Scientist: The target is hypoxanthine phosphoribosyltransferase from Bacteroidales, with this sequence: MDKKVTVNGLTFVPFITEAQIAERVRELACKLRKDLEGKNPVFLCVLNGAFIFAADLFREIGINDAPINFIRYSSYQGTASTGNVKQLMGLTEPIEGKDIVIIEDIVDTGLTAKHMIEDLKAKNPASVTFVTLLHKPASTQTGFKPDYVAFSIDPKFIIGYGLDLDGKVRNLKDIYVVEDK

The starting minibinder is: DRRMLREIRRLLKVAKKPTTKRLFRLAIRELKRYIRAGGSDDDEDERYRYYRQATSLLSEAERRLRRGQ

Structure prediction before any mutation:
């Protein structure tokens, strides 16, 4: 009995199971806990897609006094002299001198990740670490390399574990790909 | 980009299998959402998600098209 999900007329099959995700999250958490020892981490979950991965990873890392914020960029009209300015929303923790840990769902081209890291670095943190659930290295255009990657995958369309189609199926416990038929 | 939409529509016309056609149609829809998004209240990460999904769906559809599908 093959486990399949149909969304918007596309059929998806399991690609990375819940058990594989949990094992990899434990491995990353162990490494991050060690690498963050003695530091002042602030976790930033980039909404919406990373919310499940961030919840699981944050709890497994287990640094009780580390805050987490849930962030996104928005288009923000500045003054007439500044034009359009993208603004990071949801950041409420002071980050100057802190060890910033960004948690994302997927990095493909790396352009958005590079821009976010540059903006955060301008606020004088002690460090910026970039963690992603998924990386498509064949799609990366900037030479950007995330610091921690749970899974490196070929360019495929995927859903589940926070990743959506049409806002749907983020709740799936496994990560799925479009059936190859 | 409206030029990208025209190109995707051309590719849709030569697709043979229903799944391949549906992938192109979904790519078009996501790209249209990206083009329409961009007001001052829009989430730029979510706006770029439309673009990322459009290009991923397009890549999958083009792979199938190269197989004669």
């Amino acid at each position: 009995m093959d486990k399949k999900v149909t969304v918007n007329g596309l059929t998806f099959v399991p690609f990375i199971t819940e058990a594989q995700i949990a094992e990899r999250v434990r491995e990353l958490a162990c490494k991050l806990r060690k690498d963050l020892e003695g530091k002042n981490p602030v976790f930033l979950c980039v909404l919406n897609g990373a919310f499940i991965f961030a919840a699981d990873l944050f709890r497994e890392i287990g640094i009780n006094d580390a805050p987490i914020n849930f962030i996104r960029y928005s288009s923000y009209q500045g003054t007439a002299s500044t034009g359009n300015v993208k603004q990071l929303m949801g950041l409420t923790e002071p980050i100057e001198g802190k060890d910033i840990v960004i948690i994302e769902d997927i990095v493909d081209t790396g352009l958005t990740a590079k821009h976010m890291i540059e903006d955060l670095k301008a606020k004088n943190p002690a460090s910026v670490t970039f963690v992603t659930l998924l990386h498509k290295p064949a799609s990366t255009q900037t030479g950007f390399k995330p610091d921690y990657v749970a899974f490196s995958i070929d360019p495929k369309f995927i859903i589940g574990y926070g990743l959506d189609l049409d806002g749907k199926v983020r709740n799936l416990k496994d990560i799925y790909v479009v059936e190859d038929k | 980009d409206r030029r990208m939409l025209r190109e995707i529509r051309r590719l849709l016309k030569v697709a043979k299998k229903p799944t391949t056609k549906r992938l192109f149609r979904l790519a078009i829809r996501e790209l249209k959402r990206y083009i329409r998004a961009g007001g001052s209240d829009d989430d730029e990460d979510e706006r770029y998600r439309y673009y990322r999904q459009a290009t991923s769906l397009l890549s999958e559809a083009e792979r199938r098209l190269r197989r004669g599908q």

Colleague: All the structures and binding outcomes we discuss are computed, and none is measured.

Scientist: The first trial puts tryptophan in place of the binder's Glu46 and tyrosine in place of Leu57, both in helix 3. What happens?

Colleague: It ranks worse than the start. Leu57 rests on the target's Phe157, while the larger tyrosine also reaches Leu10 and Leu165 and hydrogen-bonds to Asn8. Trp46, replacing a marginal contact, finds no lasting partner. The binder shifts and loses salt bridges to the target's Asp166 and Arg72, which may outweigh the gains.

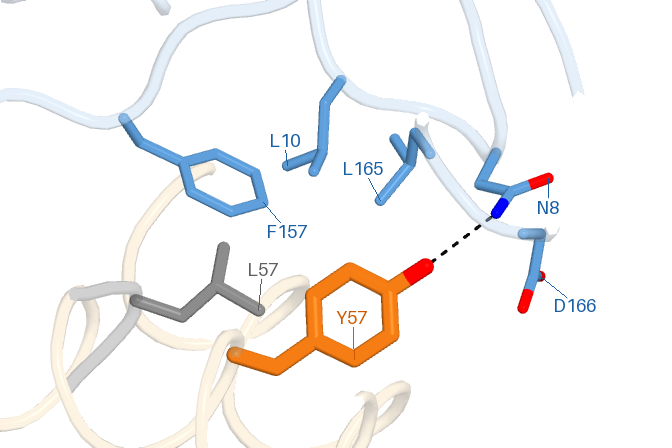
Tyrosine in place of Leu57 near the target's Asn8, Leu10, Phe157 and Leu165, with the old side chain gray, the new one orange and target residues blue. These views use one predicted model apiece and draw its polar contacts as dashes; some don't hold up in repeat predictions, and the text doesn't count them.

Scientist: What about serine in place of Arg22, tyrosine in place of Asp45 and isoleucine in place of Arg52?

Colleague: The calculation strongly disfavors them and finds no reliable pose. Originally, Arg22 and Asp45 hydrogen-bond to the target's backbone at Gly9 and Tyr73 respectively, and Arg52 lies against its Asp108. Any of these could be missed.

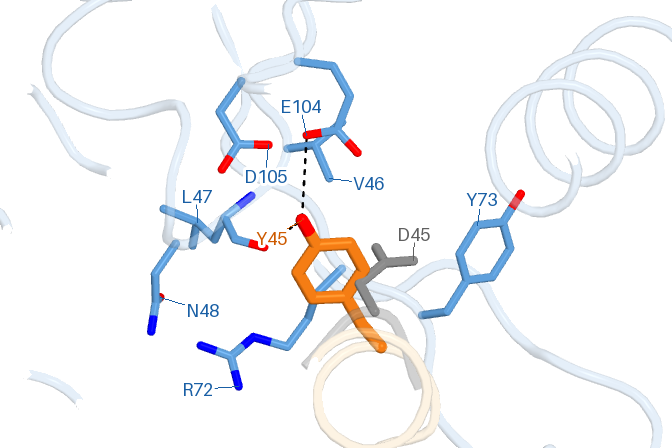
Tyrosine in place of Asp45, with target residues including Arg72 and Tyr73.

Scientist: And glycine in place of Asp42, in the loop before helix 3?

Colleague: That is predicted to improve binding, and becomes the running best. Asp42 makes a backbone hydrogen bond with the target's Ser75, whereas glycine only grazes Ser74 and Ser75. Elsewhere, the binder's Tyr48 gains a hydrogen bond to the target's Asp108. Perhaps a more flexible loop lets the helix settle.

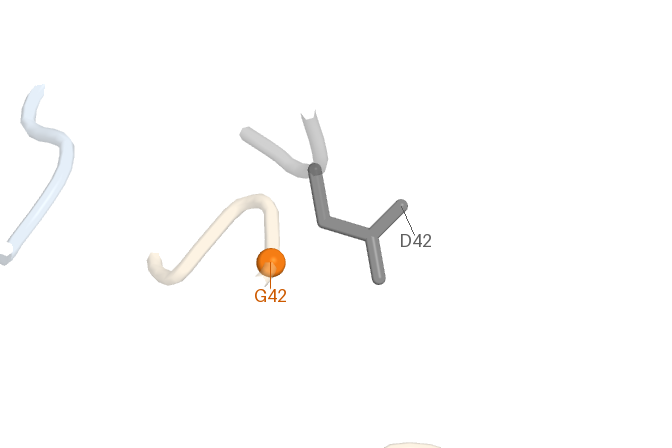
Glycine in place of Asp42, with no target residue near enough to draw.

Scientist: Keeping Gly42, how does glutamine in place of Thr19 fare?

Colleague: It ranks far worse, and the binder has no dependable placement. Thr19, in helix 2, merely brushes the target's Leu10 and Val178, so its contacts don't explain the drop.

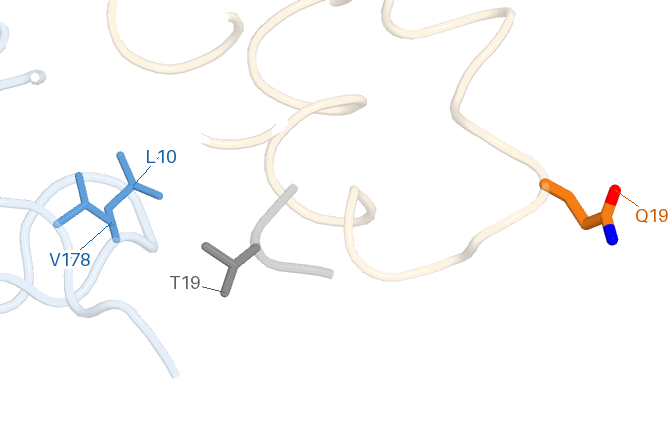
Glutamine in place of Thr19, laid onto the earlier design's pose beside the target's Leu10 and Val178.

Scientist: Suppose we have asparagine in place of Lys17 and glutamine in place of Ser56.

Colleague: The ranking hardly moves, so neither is kept. Asn17, in a loop, skims the target's Lys181, where lysine had no stable contact. Position 56, in helix 3, trades a hydrogen bond to the target's Lys136 for packing on Phe157. The pose shifts, and gains and losses seem to cancel.

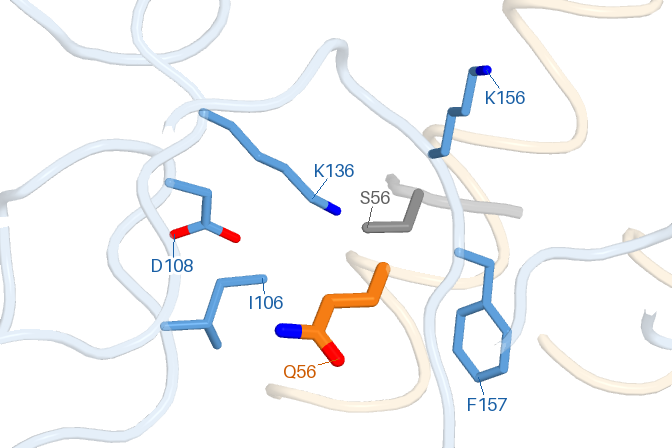
Glutamine in place of Ser56, with target residues including Lys136 and Phe157.

Scientist: How about valine in place of Leu23 and phenylalanine in place of Glu44?

Colleague: The pair is predicted to impair binding severely, leaving no credible pose. Leu23 covers the target's Leu10, which the shorter valine may struggle to reach. Glu44, at the start of helix 3, hydrogen-bonds to the target's Ser75, as a phenyl ring cannot. Either could be responsible.

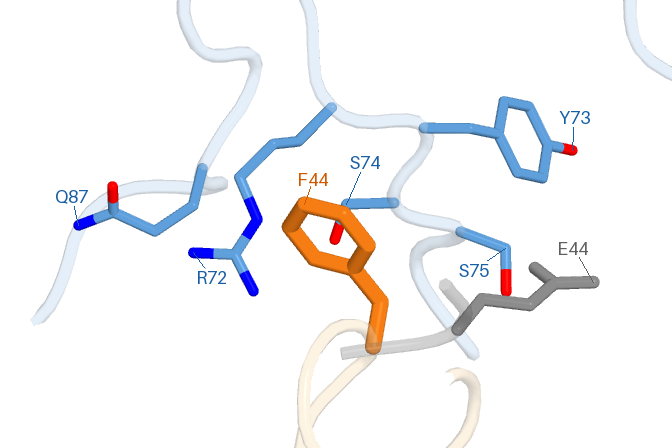
Phenylalanine in place of Glu44, laid onto the earlier design's pose near the target's Tyr73, Ser74 and Ser75.

Scientist: What does methionine in place of Arg29 do?

Colleague: It is strongly disfavored by the calculation. From helix 2, Arg29 forms a salt bridge with the target's Asp166. Methionine still touches that aspartate but cannot balance its charge. Since this is the only mutation, it suggests the charge pairing matters.

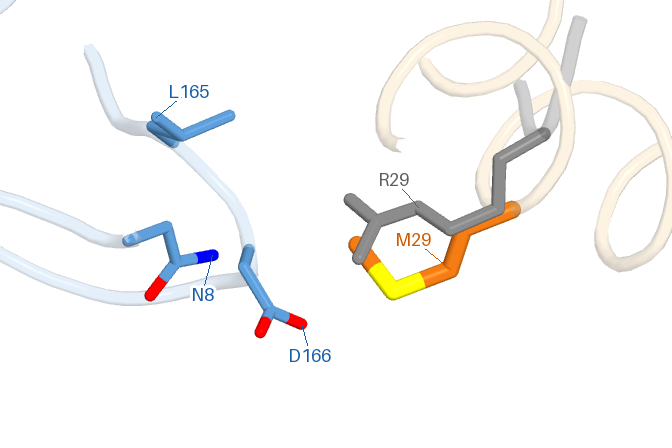
Methionine in place of Arg29 beside the target's Asn8, Leu165 and Asp166.

Scientist: Next come arginine in place of Glu7, glutamate in place of Gly39 and aspartate in place of Glu60.

Colleague: Together they rank better and give the new running best. Position 7, in helix 1, has no steady contact either way, and position 39 loses a faint one with the target's Gln77. In helix 3, Glu60 only skirts the target, but the shorter Asp60 nestles against its Lys156 and Phe157 and hydrogen-bonds to the backbone at Pro155 and Phe157. The binder's Arg63 joins in on that loop. Asp60 is a plausible cause, though it isn't isolated.

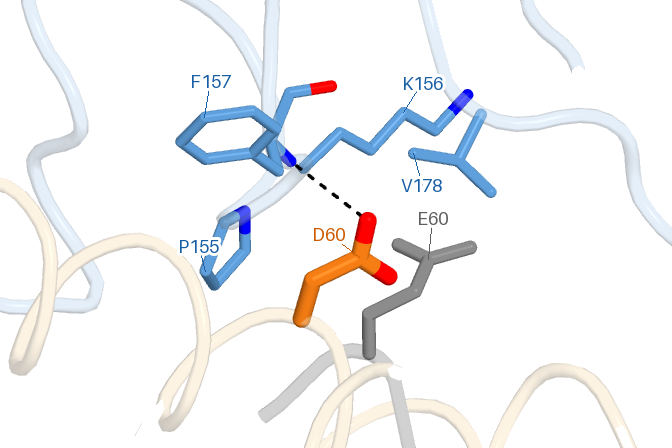
Aspartate in place of Glu60 near the target's Pro155, Lys156, Phe157 and Val178.

Scientist: On that design, what of leucine in place of Glu44, methionine in place of Ser56 and tryptophan in place of Asp60?

Colleague: This trial ranks far worse. Leu44 spreads beyond the target's Ser75 to Tyr73, Ser74 and Lys86. However, Met56 gives up the hydrogen bond to the target's Lys136, and Trp60 abandons the backbone bonds at Pro155 and Phe157 to lie on Val178 and Asp180. The extra packing apparently cannot replace those polar contacts.

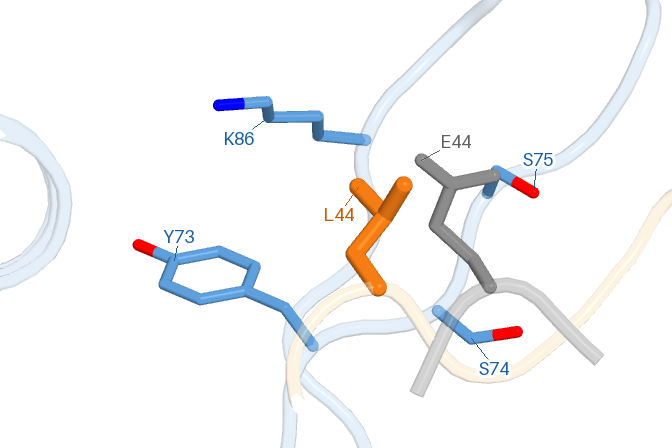
Leucine in place of Glu44 near the target's Tyr73, Ser74, Ser75 and Lys86.

Scientist: Now take glutamine in place of Thr19 again, with tyrosine in place of Arg49.

Colleague: The calculation favors this pair, and both enter the running best. Thr19 holds only the target's Lys181 backbone. Gln19 also hydrogen-bonds to the backbone at Gly9 and Thr11, and fits against Leu10, Val178 and Glu179. In helix 3, Arg49 has no settled partner by now, whereas tyrosine lies on the target's Asp164 and hydrogen-bonds to it and to the Asp166 backbone.

Scientist: Why does glutamine behave differently this time?

Colleague: It may need Tyr49, or the mutations adopted since, to position it. We can't credit either residue alone.

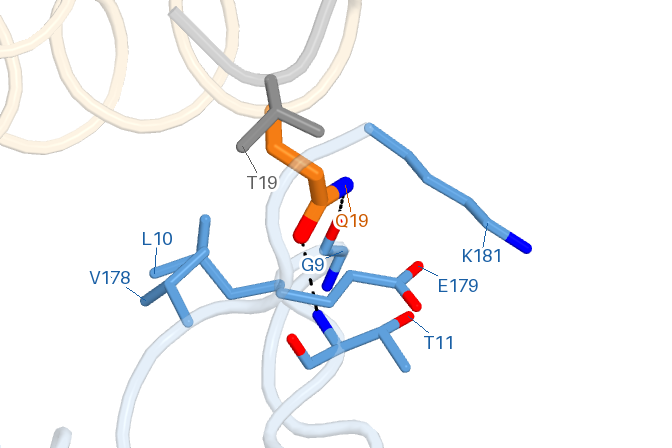
Glutamine in place of Thr19 among the target's Gly9, Leu10, Thr11, Val178, Glu179 and Lys181.

Scientist: What follows from arginine in place of Tyr49 and lysine in place of Asp60?

Colleague: Predicted binding is badly impaired, and no convincing pose emerges. Tyrosine's hold on the target's Asp164 is removed, and position 60 turns positive beside the target's Lys156. Earlier designs dock with Arg49, so I suspect the lysine, or the combination.

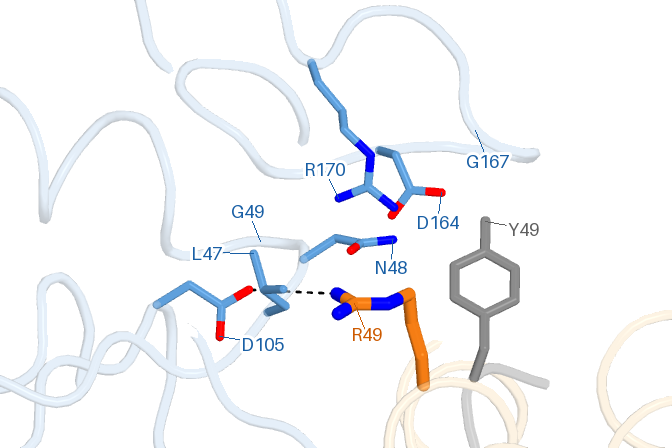
Arginine in place of Tyr49, with target residues including Asp164, Gly167 and Arg170.

Scientist: And tryptophan in place of Pro18, with asparagine in place of Arg29?

Colleague: They rank far worse, without a trustworthy pose. Pro18, at the start of helix 2, has just a glancing contact with the target's Lys181. Asparagine, like methionine, cannot form a salt bridge with the target's Asp166, which fits the earlier result, although the bulky tryptophan may contribute.

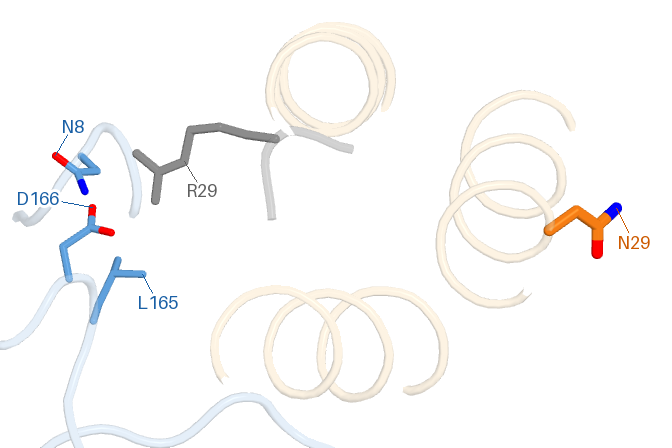
Asparagine in place of Arg29, laid onto the earlier design's pose near the target's Asn8, Leu165 and Asp166.

Scientist: What about proline in place of Glu44?

Colleague: It ranks about the same and isn't adopted. Proline keeps the packing on the target's Ser75 and adds a backbone hydrogen bond to it. Helices often tolerate proline in their first turn, and glutamate's charge seems dispensable in this design.

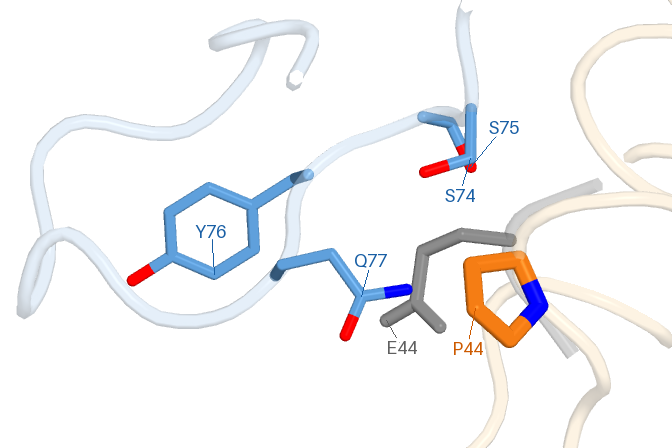
Proline in place of Glu44 beside the target's Ser74, Ser75, Tyr76 and Gln77.

Scientist: Consider threonine in place of Gln19, aspartate in place of Glu44 and glutamate in place of Asp60.

Colleague: The calculation disfavors the set. Thr19 loses glutamine's backbone hydrogen bonds, and Asp44 scarcely reaches the target's Ser75. Glu60 keeps its bond to the target's Phe157 but leaves Lys156, while the binder's Arg63 lets go of the target's Pro155. Each change loosens a contact, so the cost may be shared.

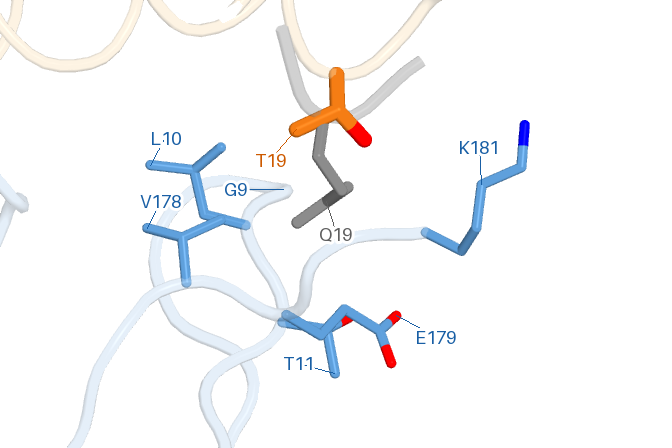
Threonine in place of Gln19, with target residues including Gly9, Leu10, Thr11 and Lys181.

Scientist: How does glutamine in place of Ser56 do by itself?

Colleague: Predicted binding is essentially unchanged, so serine stays. Glutamine preserves the contacts with the target's Lys136 and Phe157 and reaches Ile106 and Asp108 too. The binder's Arg63 loses its hydrogen bond to the target's Pro155, perhaps offsetting that gain.

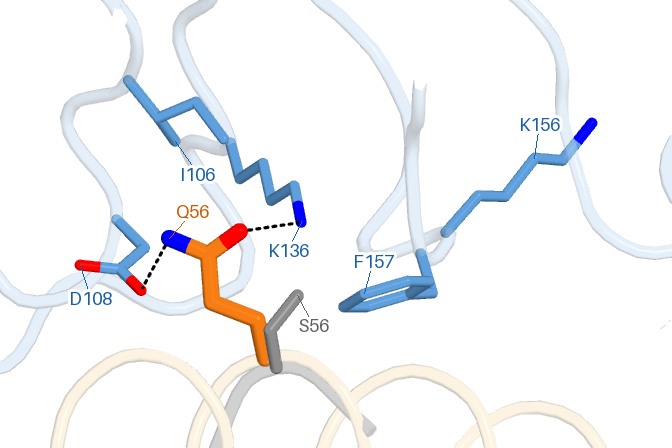
Glutamine in place of Ser56 near the target's Ile106, Asp108, Lys136 and Phe157.

Scientist: And glutamine in place of Arg22?

Colleague: It ranks level with the running best, which stands. From helix 2, both side chains hydrogen-bond to the target's Asn8 backbone and lie over Gly9 and Leu10. Reach and a hydrogen-bond donor appear to matter more than charge.

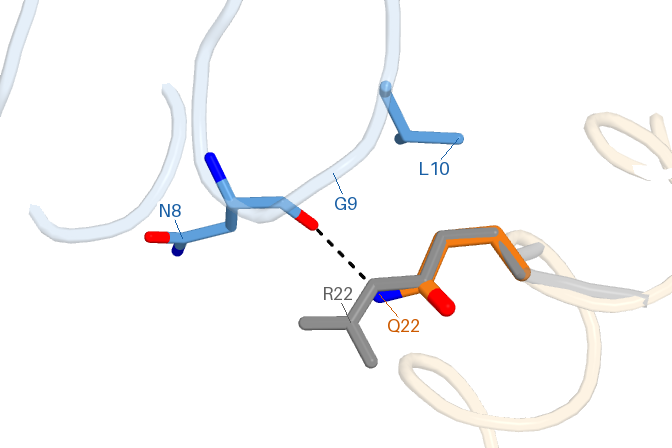
Glutamine in place of Arg22 beside the target's Asn8, Gly9 and Leu10.

Scientist: What happens with asparagine in place of Glu44 and isoleucine in place of Gln53?

Colleague: That ranks far worse. Gln53, in helix 3, sits on the target's Phe157 and hydrogen-bonds to the Asp164 backbone, which isoleucine's side chain cannot do. Neither new residue keeps a stable contact, and the binder shifts, pulling its Gln19 off the target's Gly9 and Leu10. Losing Gln53 may be the trigger, but the pair can't be separated.

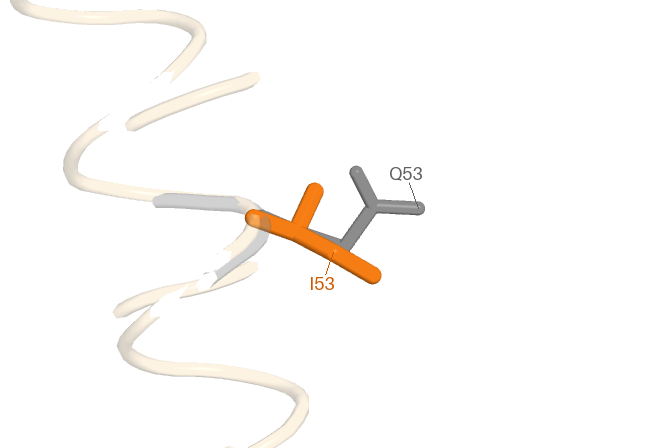
Isoleucine in place of Gln53, with the old binder laid onto the new pose and no target residue near enough to draw.

Scientist: Which design is best overall?

Colleague: The one carrying Arg7, Gln19, Glu39, Gly42, Tyr49 and Asp60. It ranks far better than the start, with a confidently predicted interface: DRRMLRRIRRLLKVAKKPQTKRLFRLAIRELKRYIRAGESDGDEDERYYYYRQATSLLSDAERRLRRGQ

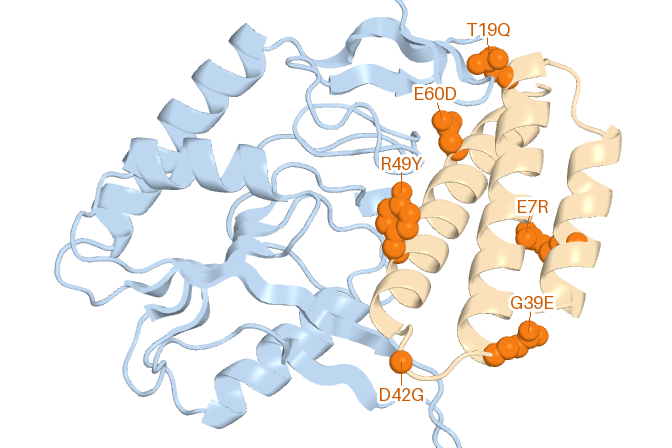
The final complex, with the target pale blue, the binder pale orange and side chains that differ from the start as orange spheres.

Scientist: So what does this target want from a binder?

Colleague: The predictions favor polar anchors around modest hydrophobic patches. On helix 2, they most clearly favor a positive residue at 29 facing the target's Asp166, which the binder's Arg33 also pairs with. Leucines at 23 and 26 cover the target's Leu10, and a long hydrogen-bond donor suits 22. Glutamine at 19 links the target's Gly9 and Thr11 to its C-terminal end, but is favored only in the later design, alongside Tyr49.

Glycine is favored at loop position 42. On helix 3, the best design has tyrosine at 49 and glutamine at 53 bonding to the target's Asp164, leucine at 57 on its Phe157, and a short aspartate at 60 against its Lys156 and Phe157. Serine or glutamine serves at 56, near the target's Lys136, and glutamate or proline at 44, against its Ser75.

The calculations argue against neutralizing position 29. Less certainly, because those mutations come in groups, they disfavor bulk or positive charge at 60, and trading hydrogen-bonding side chains at 53 and 56 for hydrophobic ones.